Shaping a nanobody against an Hpt domain

One histidine stands out on the helical face of the Hpt domain-containing protein from Clostridium scindens, the target here. Hpt domains generally use a histidine to relay phosphoryl groups in signalling. The binder was a 120-residue nanobody, mutated step by step, with each variant compared against the best so far, the working design. Nothing here was measured: every structure and every effect is a prediction.

The target sequence: MSVQEFYESIGVNYTDVLRRLGSEKFIEKYLKKMLDDGNYDILRQAVEKGDFPEAFRASHTLKGICLNLGLSTLSESSSMLTEELRDDPDGKKVRELFAKVEDDYKNITEGIRNILL

The starting nanobody: DVQLVESGGGLVQPGGSLRLSCAASGDTSNILSMGWYRQAPGKQRELVATIVSPSFIIYADSVKGRFTISRDNAKNTVYLQMNSLRPEDTAVYYCNAFVQQPSGSLVNYWGQGTLVTVSS

Here is the predicted structure of the unmutated complex.
Amino acid sequence: MSVQEFYESIGVNYTDVLRRLGSEKFIEKYLKKMLDDGNYDILRQAVEKGDFPEAFRASHTLKGICLNLGLSTLSESSSMLTEELRDDPDGKKVRELFAKVEDDYKNITEGIRNILL
Amino acid sequence: DVQLVESGGGLVQPGGSLRLSCAASGDTSNILSMGWYRQAPGKQRELVATIVSPSFIIYADSVKGRFTISRDNAKNTVYLQMNSLRPEDTAVYYCNAFVQQPSGSLVNYWGQGTLVTVSS
């Protein structure tokens, strides 16, 4: 699967991503860096422990990574979770929103792995 | 609105070092990342480095290993340490903030630029 096909599969205009990030080689490099990024695991563990300040920091960082890489599906779900965590979070709502983040993360990382190099 | 003010540019010999600073002010609560771009005469503006977090930093291949980006979140300030400078690093360096507006829109804010000249 090409980088362009990956972005089209998530409903993103690849030309916009390419214009912002410069080159396809550069985009591939940082999509692969996403696979090794620890913020998702920090977020998952923080939600499990009920450490909502830490969950907020990890979720906000994950949102920033996704928006910078044009990963619209995961950026949307991480944005919703970030806003719940920002002020007086409800633990049940946090877990529900995290379940969506988890699904989107799995789909995004699977898609990145399918980009043949 | 976010305002960005760069400082630290100047004239330096090849092999020298400079440290650029960029202070963000205004509506800084929704800054997603900060970074540095540069534009040499007759060239397009190009990415130099972007920092989303201490663990997620993007460098252009041309500067990796020579430049280091860092951020002081308490001061909303980003730094670019430039070592082993070369004549091809000569450019106007622009600070950038990538921000999500309250509307949900994504906006890049830019500083005024600071000139770095690497010349013997």

Residues are numbered sequentially along each chain, not by an antibody scheme. At the start, the nanobody's CDR1 and CDR3 loops met the target around Lys63, Gly64, Leu67 and Asn68, near His60. CDR2 reached the target's Phe26, Tyr30, Lys33, Asp37, Gly64 and Ile65, while the framework met its Phe26 and Lys29. All mutations were in the nanobody.

1. The first mutation was serine 29 to glycine, in CDR1, where the serine only grazed the target's His60. The score could not separate the variant from the starting design, which stayed. Glycine made no lasting contact, so the serine side chain probably contributed little.

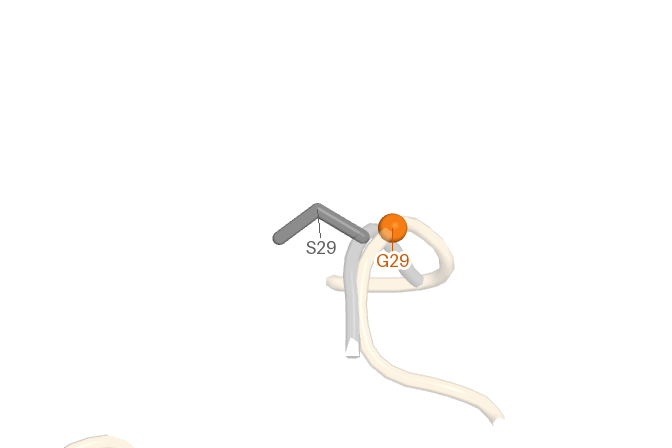
Serine 29 to glycine, with no target residue near enough to draw; in close-ups, old side chains are gray, new ones orange and target residues blue. Each close-up shows one of several predicted models, with close polar atoms joined by dashes; the text goes by what most predictions agree on, which may be fewer bonds.

2. In CDR2, phenylalanine 56 went to glutamine. The ring had rested against the target's Lys33, Asp37 and Ile65. By the score, the variant was far inferior, and it could not be placed reliably on the target. A flexible, polar amide is probably a poor substitute for a broad nonpolar face.

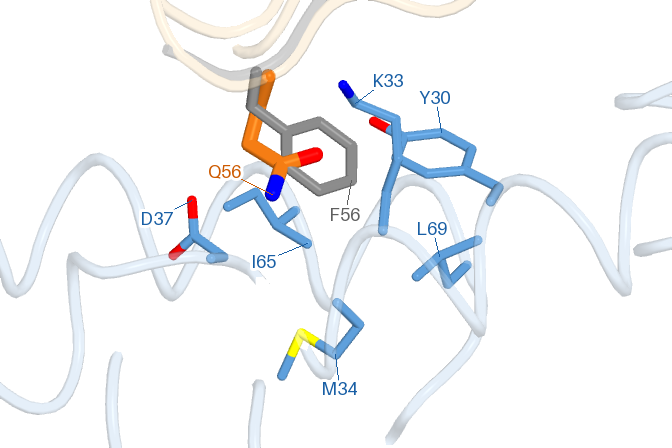
Phenylalanine 56 to glutamine, beside target Tyr30, Lys33, Asp37 and Ile65.

3. Leucine 32 to alanine shortened a CDR1 side chain that lay on the target's Lys63, Gly64 and Leu67. This variant was superior by the score and became the working design. Alanine kept only Leu67, but the nanobody's Phe56 gained target Tyr30, and its Gln100 gained target Leu67. Removing bulk may have let the other loops settle closer.

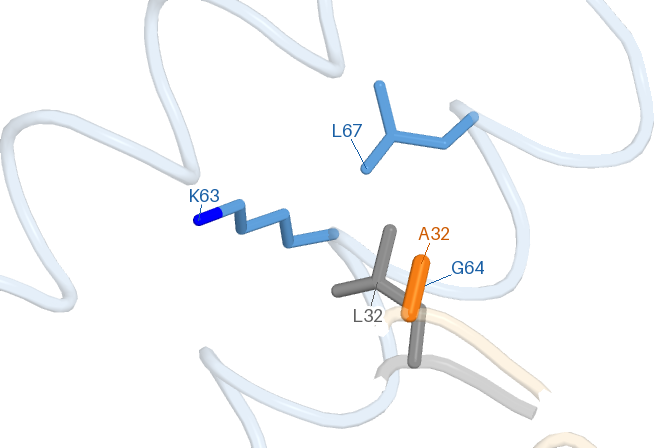
Leucine 32 to alanine, with target Lys63, Gly64 and Leu67.

4. Alanine 32 to proline came with phenylalanine 56 to tyrosine. The alanine had touched target Leu67, and the phenylalanine target Tyr30, Lys33, Asp37 and Ile65. The score rated the pair far inferior. Proline retained Leu67, and tyrosine kept three partners while hydrogen bonding to the backbone of target Tyr30. The nanobody's Tyr59, however, lost its backbone bond to that residue. Either a stiffened CDR1 or the added hydroxyl could have disturbed the fit.

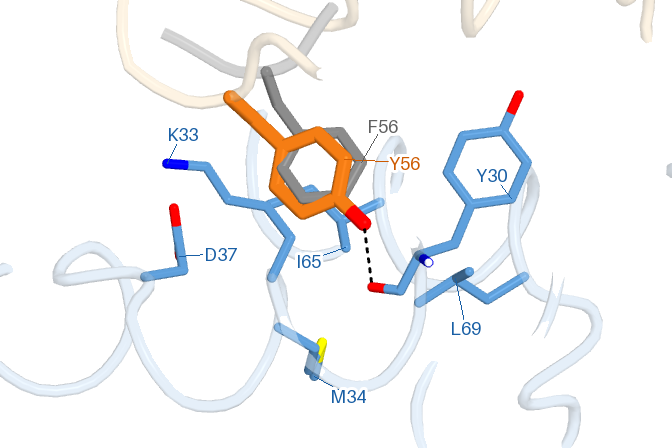
Phenylalanine 56 to tyrosine, among target Tyr30, Lys33, Asp37 and Ile65.

5. Two CDR2 mutations followed, serine 55 to glutamine and isoleucine 58 to asparagine. The serine had skimmed target Lys33, Asp37 and Asn39, while the isoleucine sat against target Phe26 and Tyr30. The result was much inferior by the score. Glutamine found no stable partner, asparagine kept only Tyr30, and the backbone bond from nanobody Tyr59 disappeared. A polar group facing two aromatic rings is a plausible cause, though it was not tested alone.

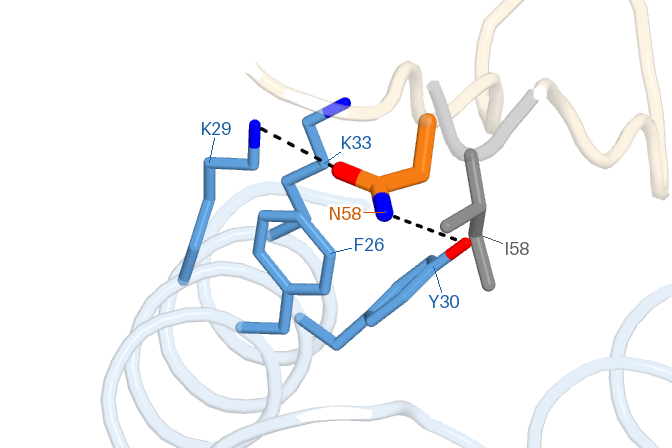
Isoleucine 58 to asparagine, near target Phe26 and Tyr30.

6. Serine 33 to glutamine, in CDR1, was paired with tyrosine 59 to valine, in CDR2. The serine had hydrogen bonded to target Asn68, and the tyrosine's backbone to target Tyr30. On the score, this variant was inferior by a wide margin. Valine preserved the backbone bond, but glutamine merely leaned on Asn68, as did the nanobody's Ile58. Nanobody Ala32 and Gln100 lost target Leu67, and Phe98 lost target Asn68. The longer glutamine may have pushed these neighbours away, although valine's share is unknown.

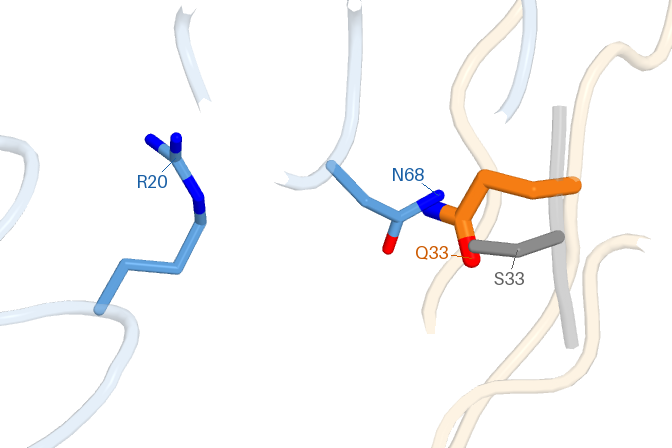
Serine 33 to glutamine, with target Arg20 and Asn68.

7. Asparagine 30 to aspartate added a charge to a CDR1 position that brushed target Lys63, Glu83 and Arg86. The score was essentially unchanged, and so was the working design. Aspartate formed a salt bridge with Arg86 but also approached the negative Glu83, so attraction and repulsion may have cancelled.

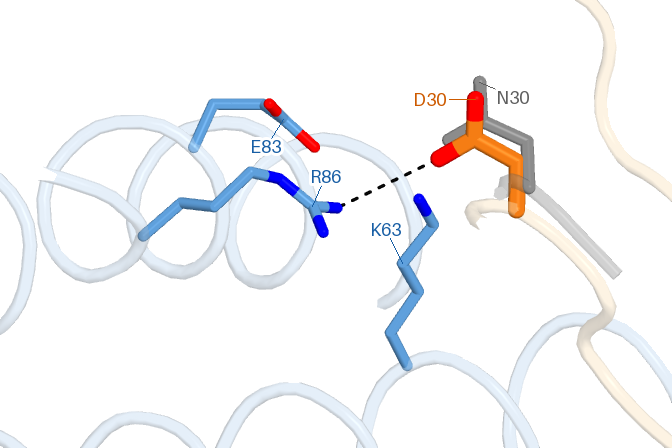
Asparagine 30 to aspartate, near target Lys63, Glu83 and Arg86.

8. CDR1 received serine 29 to glutamine and serine 33 to glutamate. The first serine had hardly reached target Arg86, and the second held the hydrogen bond to target Asn68. The variant proved far inferior by the score, with no dependable binding arrangement. Glutamate's length and charge seem the likelier trouble, since it replaced the closer contact, but the two effects were not separated.

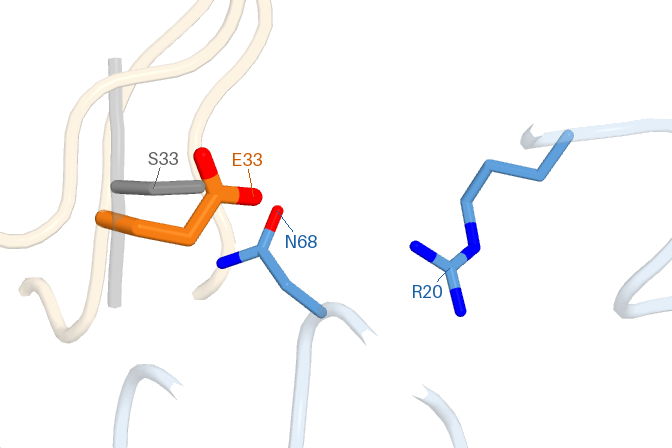
Serine 33 to glutamate, with target Arg20 and Asn68.

9. Phenylalanine 98 to aspartate changed a CDR3 residue that covered target Arg20, Leu67 and Asn68. The score marked it as greatly inferior. Aspartate made a salt bridge with Arg20 but gave up the ring's packing, and nanobody Ala32 lost target Leu67 too. One charge pair apparently could not replace that nonpolar cover.

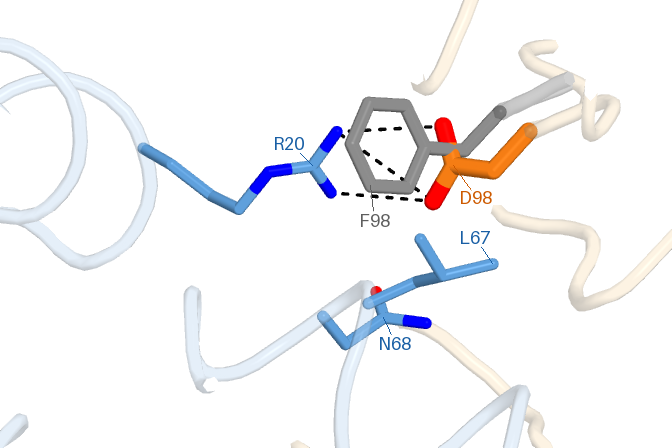
Phenylalanine 98 to aspartate, facing target Arg20, Leu67 and Asn68.

10. Phenylalanine 56 to valine was combined with asparagine 96 to aspartate, in CDR3. The ring had contacted target Tyr30, Lys33, Asp37 and Ile65, whereas the asparagine had no regular partner. Judged by the score, the pair was far inferior, and its position on the target was uncertain. Valine was probably too short to fill the ring's place, though the new charge may also have hurt.

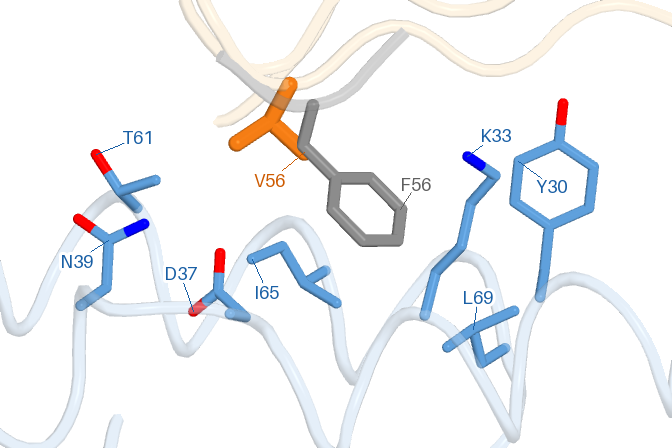
Phenylalanine 56 to valine, with target residues including Tyr30, Lys33, Asp37 and Ile65.

11. Isoleucine 58 to leucine moved a branch in the side chain lying against target Phe26 and Tyr30. The score found this variant superior, and it took over as the working design. Leucine touched the same two residues, so the contacts alone did not explain the gain. Its shape may simply have suited the rings better.

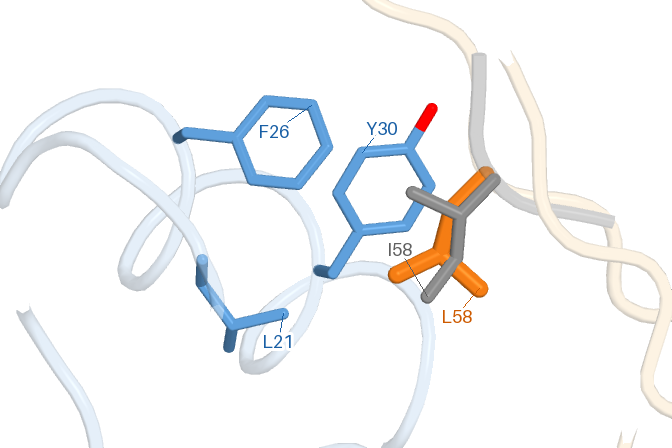
Isoleucine 58 to leucine, with target Leu21, Phe26 and Tyr30.

12. Next came phenylalanine 56 to leucine, at a point when the ring touched target Tyr30, Lys33, Met34, Asp37 and Ile65. It was far inferior by the score. Leucine lost Met34 and Asp37, and although nanobody Val52 gained target Asn68, nanobody Phe98 lost target Leu67. Being nonpolar seemed insufficient without the ring's reach and flat shape.

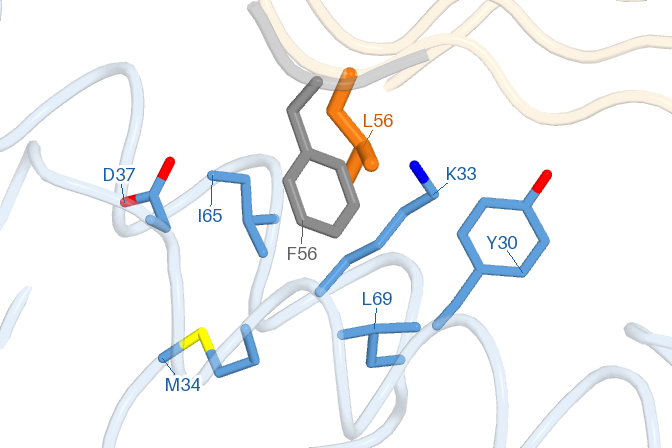
Phenylalanine 56 to leucine, among target Tyr30, Lys33, Met34, Asp37 and Ile65.

13. Serine 33 to methionine, made alone, replaced the hydrogen bond partner of target Asn68. By the score it was vastly inferior, and no trustworthy complex emerged. Methionine lacks the hydroxyl and, like the glutamine and glutamate tried earlier, is much longer than serine. The position probably needed a small polar side chain.

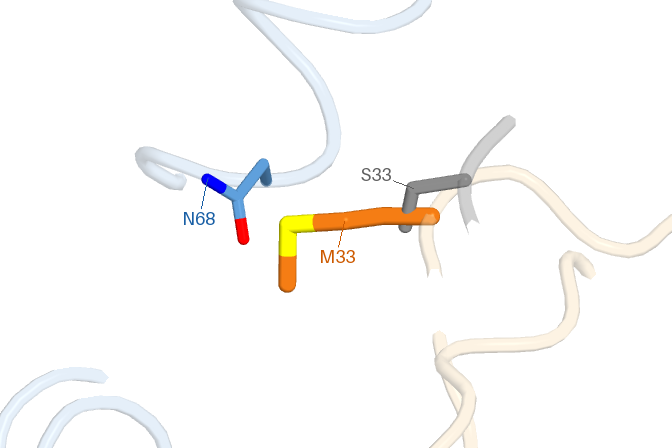
Serine 33 to methionine, beside target Asn68.

14. Asparagine 30 to tyrosine accompanied tyrosine 59 to aspartate. The asparagine had lightly touched target Lys63, Glu83 and Arg86, and the tyrosine had bonded to target Tyr30 through its backbone. The variant scored about level and was not kept. The new tyrosine lay on Arg86, and aspartate maintained the backbone bond, which needs no particular side chain. Nanobody Ser29 gained a backbone bond to target Arg86 and Gln100 packed against target Lys63, while Ala32 lost target Leu67. These shifts may have balanced out.

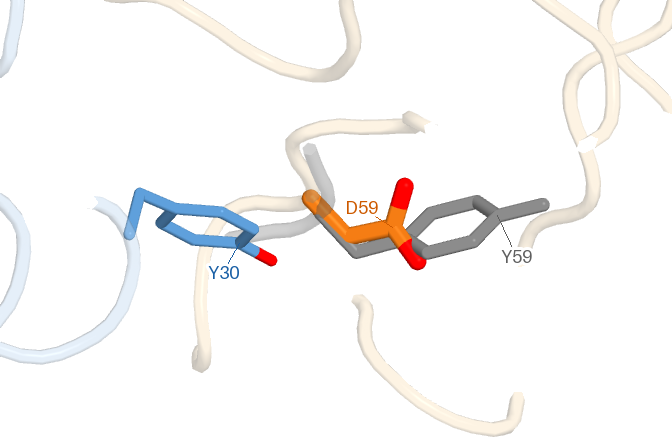
Tyrosine 59 to aspartate, next to target Tyr30.

15. Serine 29 to tyrosine put a large ring where the serine had just skirted target His60 and Arg86. The score showed no real difference, and the working design stood. Tyrosine's contacts with both were equally faint. With glycine also tolerated, this side chain probably lay at the edge of the interface.

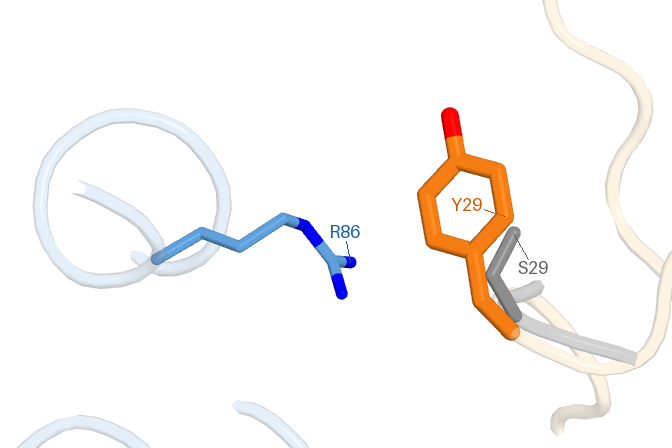
Serine 29 to tyrosine, near target Arg86.

16. Isoleucine 31 to phenylalanine, in CDR1, was joined by tyrosine 59 to isoleucine. The old isoleucine had grazed target His60, and the tyrosine had made the backbone bond to target Tyr30. Together they were superior by the score, and both entered the working design. Each new residue kept its predecessor's contact, and nanobody Ser29 gained a backbone hydrogen bond to target His60. CDR1 may have settled more favorably, but neither mutation could be credited alone.

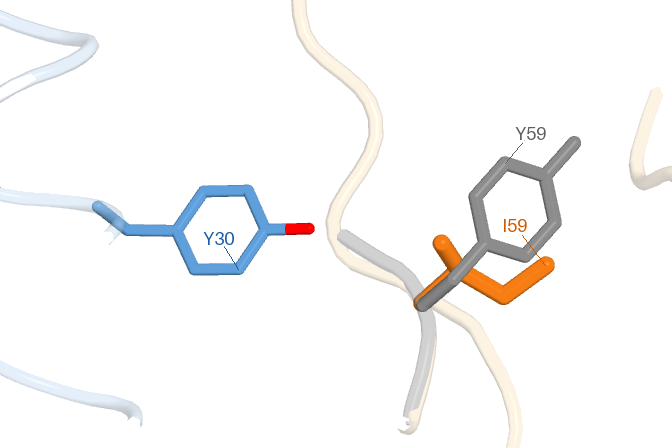
Tyrosine 59 to isoleucine, next to target Tyr30.

17. Alanine 32 to leucine and valine 52 to isoleucine enlarged two side chains. The alanine had touched target Leu67, and the valine, in CDR2, target Gly64 and Ile65. The score placed this variant as inferior. Leucine regained Lys63 and Gly64, and isoleucine added target Asn68, but nanobody Ser29 lost its bond to target His60 and Phe56 lost target Tyr30. Extra bulk over Gly64 may have propped the partners apart, consistent with variant 3, though isoleucine's own effect was unresolved.

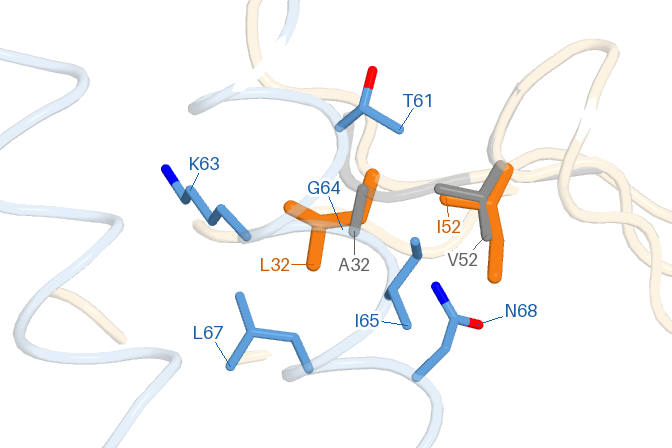
Valine 52 to isoleucine and alanine 32 to leucine, around target Lys63, Gly64, Ile65, Leu67 and Asn68.

18. Leucine 58 to valine shortened the side chain against target Phe26 and Tyr30. This was inferior by the score. Valine kept both and added target Lys29. Nanobody Leu47 reached target Leu21, and Val52 and Ser53 reached target Thr61, but Ile59 lost its backbone bond to target Tyr30. The shorter side chain may have let the nanobody shift, trading that bond for less useful contacts.

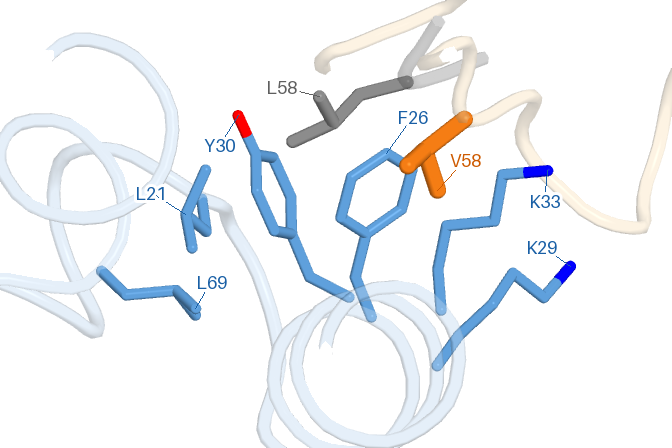
Leucine 58 to valine, with target Leu21, Phe26, Lys29 and Tyr30.

19. Phenylalanine 56 to leucine was tried in the updated working design, where the ring met target Tyr30, Lys33, Asp37 and Ile65. Once more the score judged it far inferior. Leucine held only Tyr30 and Ile65. Nanobody Ala32 gained a backbone bond to target Asn68 and Val52 packed against that residue, while Ser29 lost target His60. Leucine again seemed unable to span the ring's site.

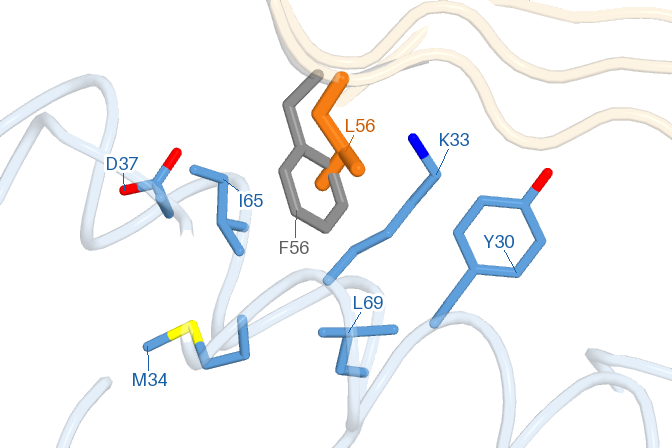
Phenylalanine 56 to leucine, with target Tyr30, Lys33, Met34, Asp37 and Ile65.

The best design overall was variant 16, carrying isoleucine 31 to phenylalanine, leucine 32 to alanine, isoleucine 58 to leucine and tyrosine 59 to isoleucine. It was far superior to the start by the score, and its interface was predicted with confidence.

The final sequence: DVQLVESGGGLVQPGGSLRLSCAASGDTSNFASMGWYRQAPGKQRELVATIVSPSFILIADSVKGRFTISRDNAKNTVYLQMNSLRPEDTAVYYCNAFVQQPSGSLVNYWGQGTLVTVSS

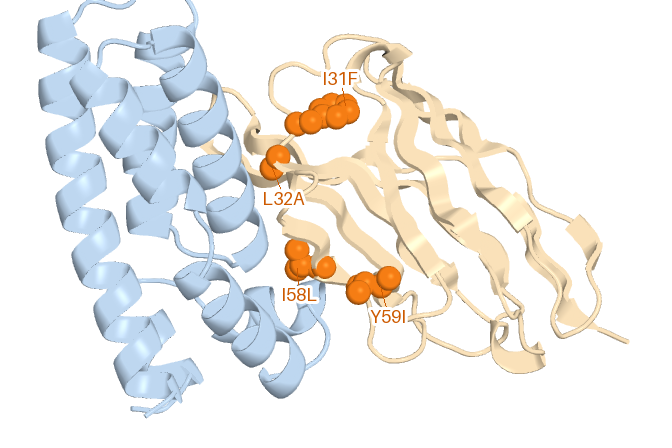
The final complex, with the target pale blue, the nanobody pale orange and the side chains that differ from the start as orange spheres.

For this target, the predictions favor an interface carried by two aromatic rings and a small polar residue. The binder's Phe56 lay across target Tyr30, Lys33, Asp37 and Ile65, its Phe98 covered target Arg20, Leu67 and Asn68, and its Ser33 hydrogen bonded to target Asn68. Every variant that replaced one of these fared far worse, although some carried a second mutation.

Around them, the predictions favor a close fit. Binder position 32 did best with a small alanine beside target Leu67, and position 58 with leucine against target Phe26 and Tyr30. Position 59 bonded to target Tyr30 through its backbone with several different side chains, and isoleucine there was favored in company with binder Phe31. The side chains at binder positions 29 and 30 appeared to have more freedom.

The predictions argue against long side chains at binder position 33, smaller or more polar ones at 56 and 58, and added bulk over target Gly64. They also argue against exchanging the ring at binder position 98 for a salt bridge, or accepting extra contacts at the cost of the backbone bond to target Tyr30.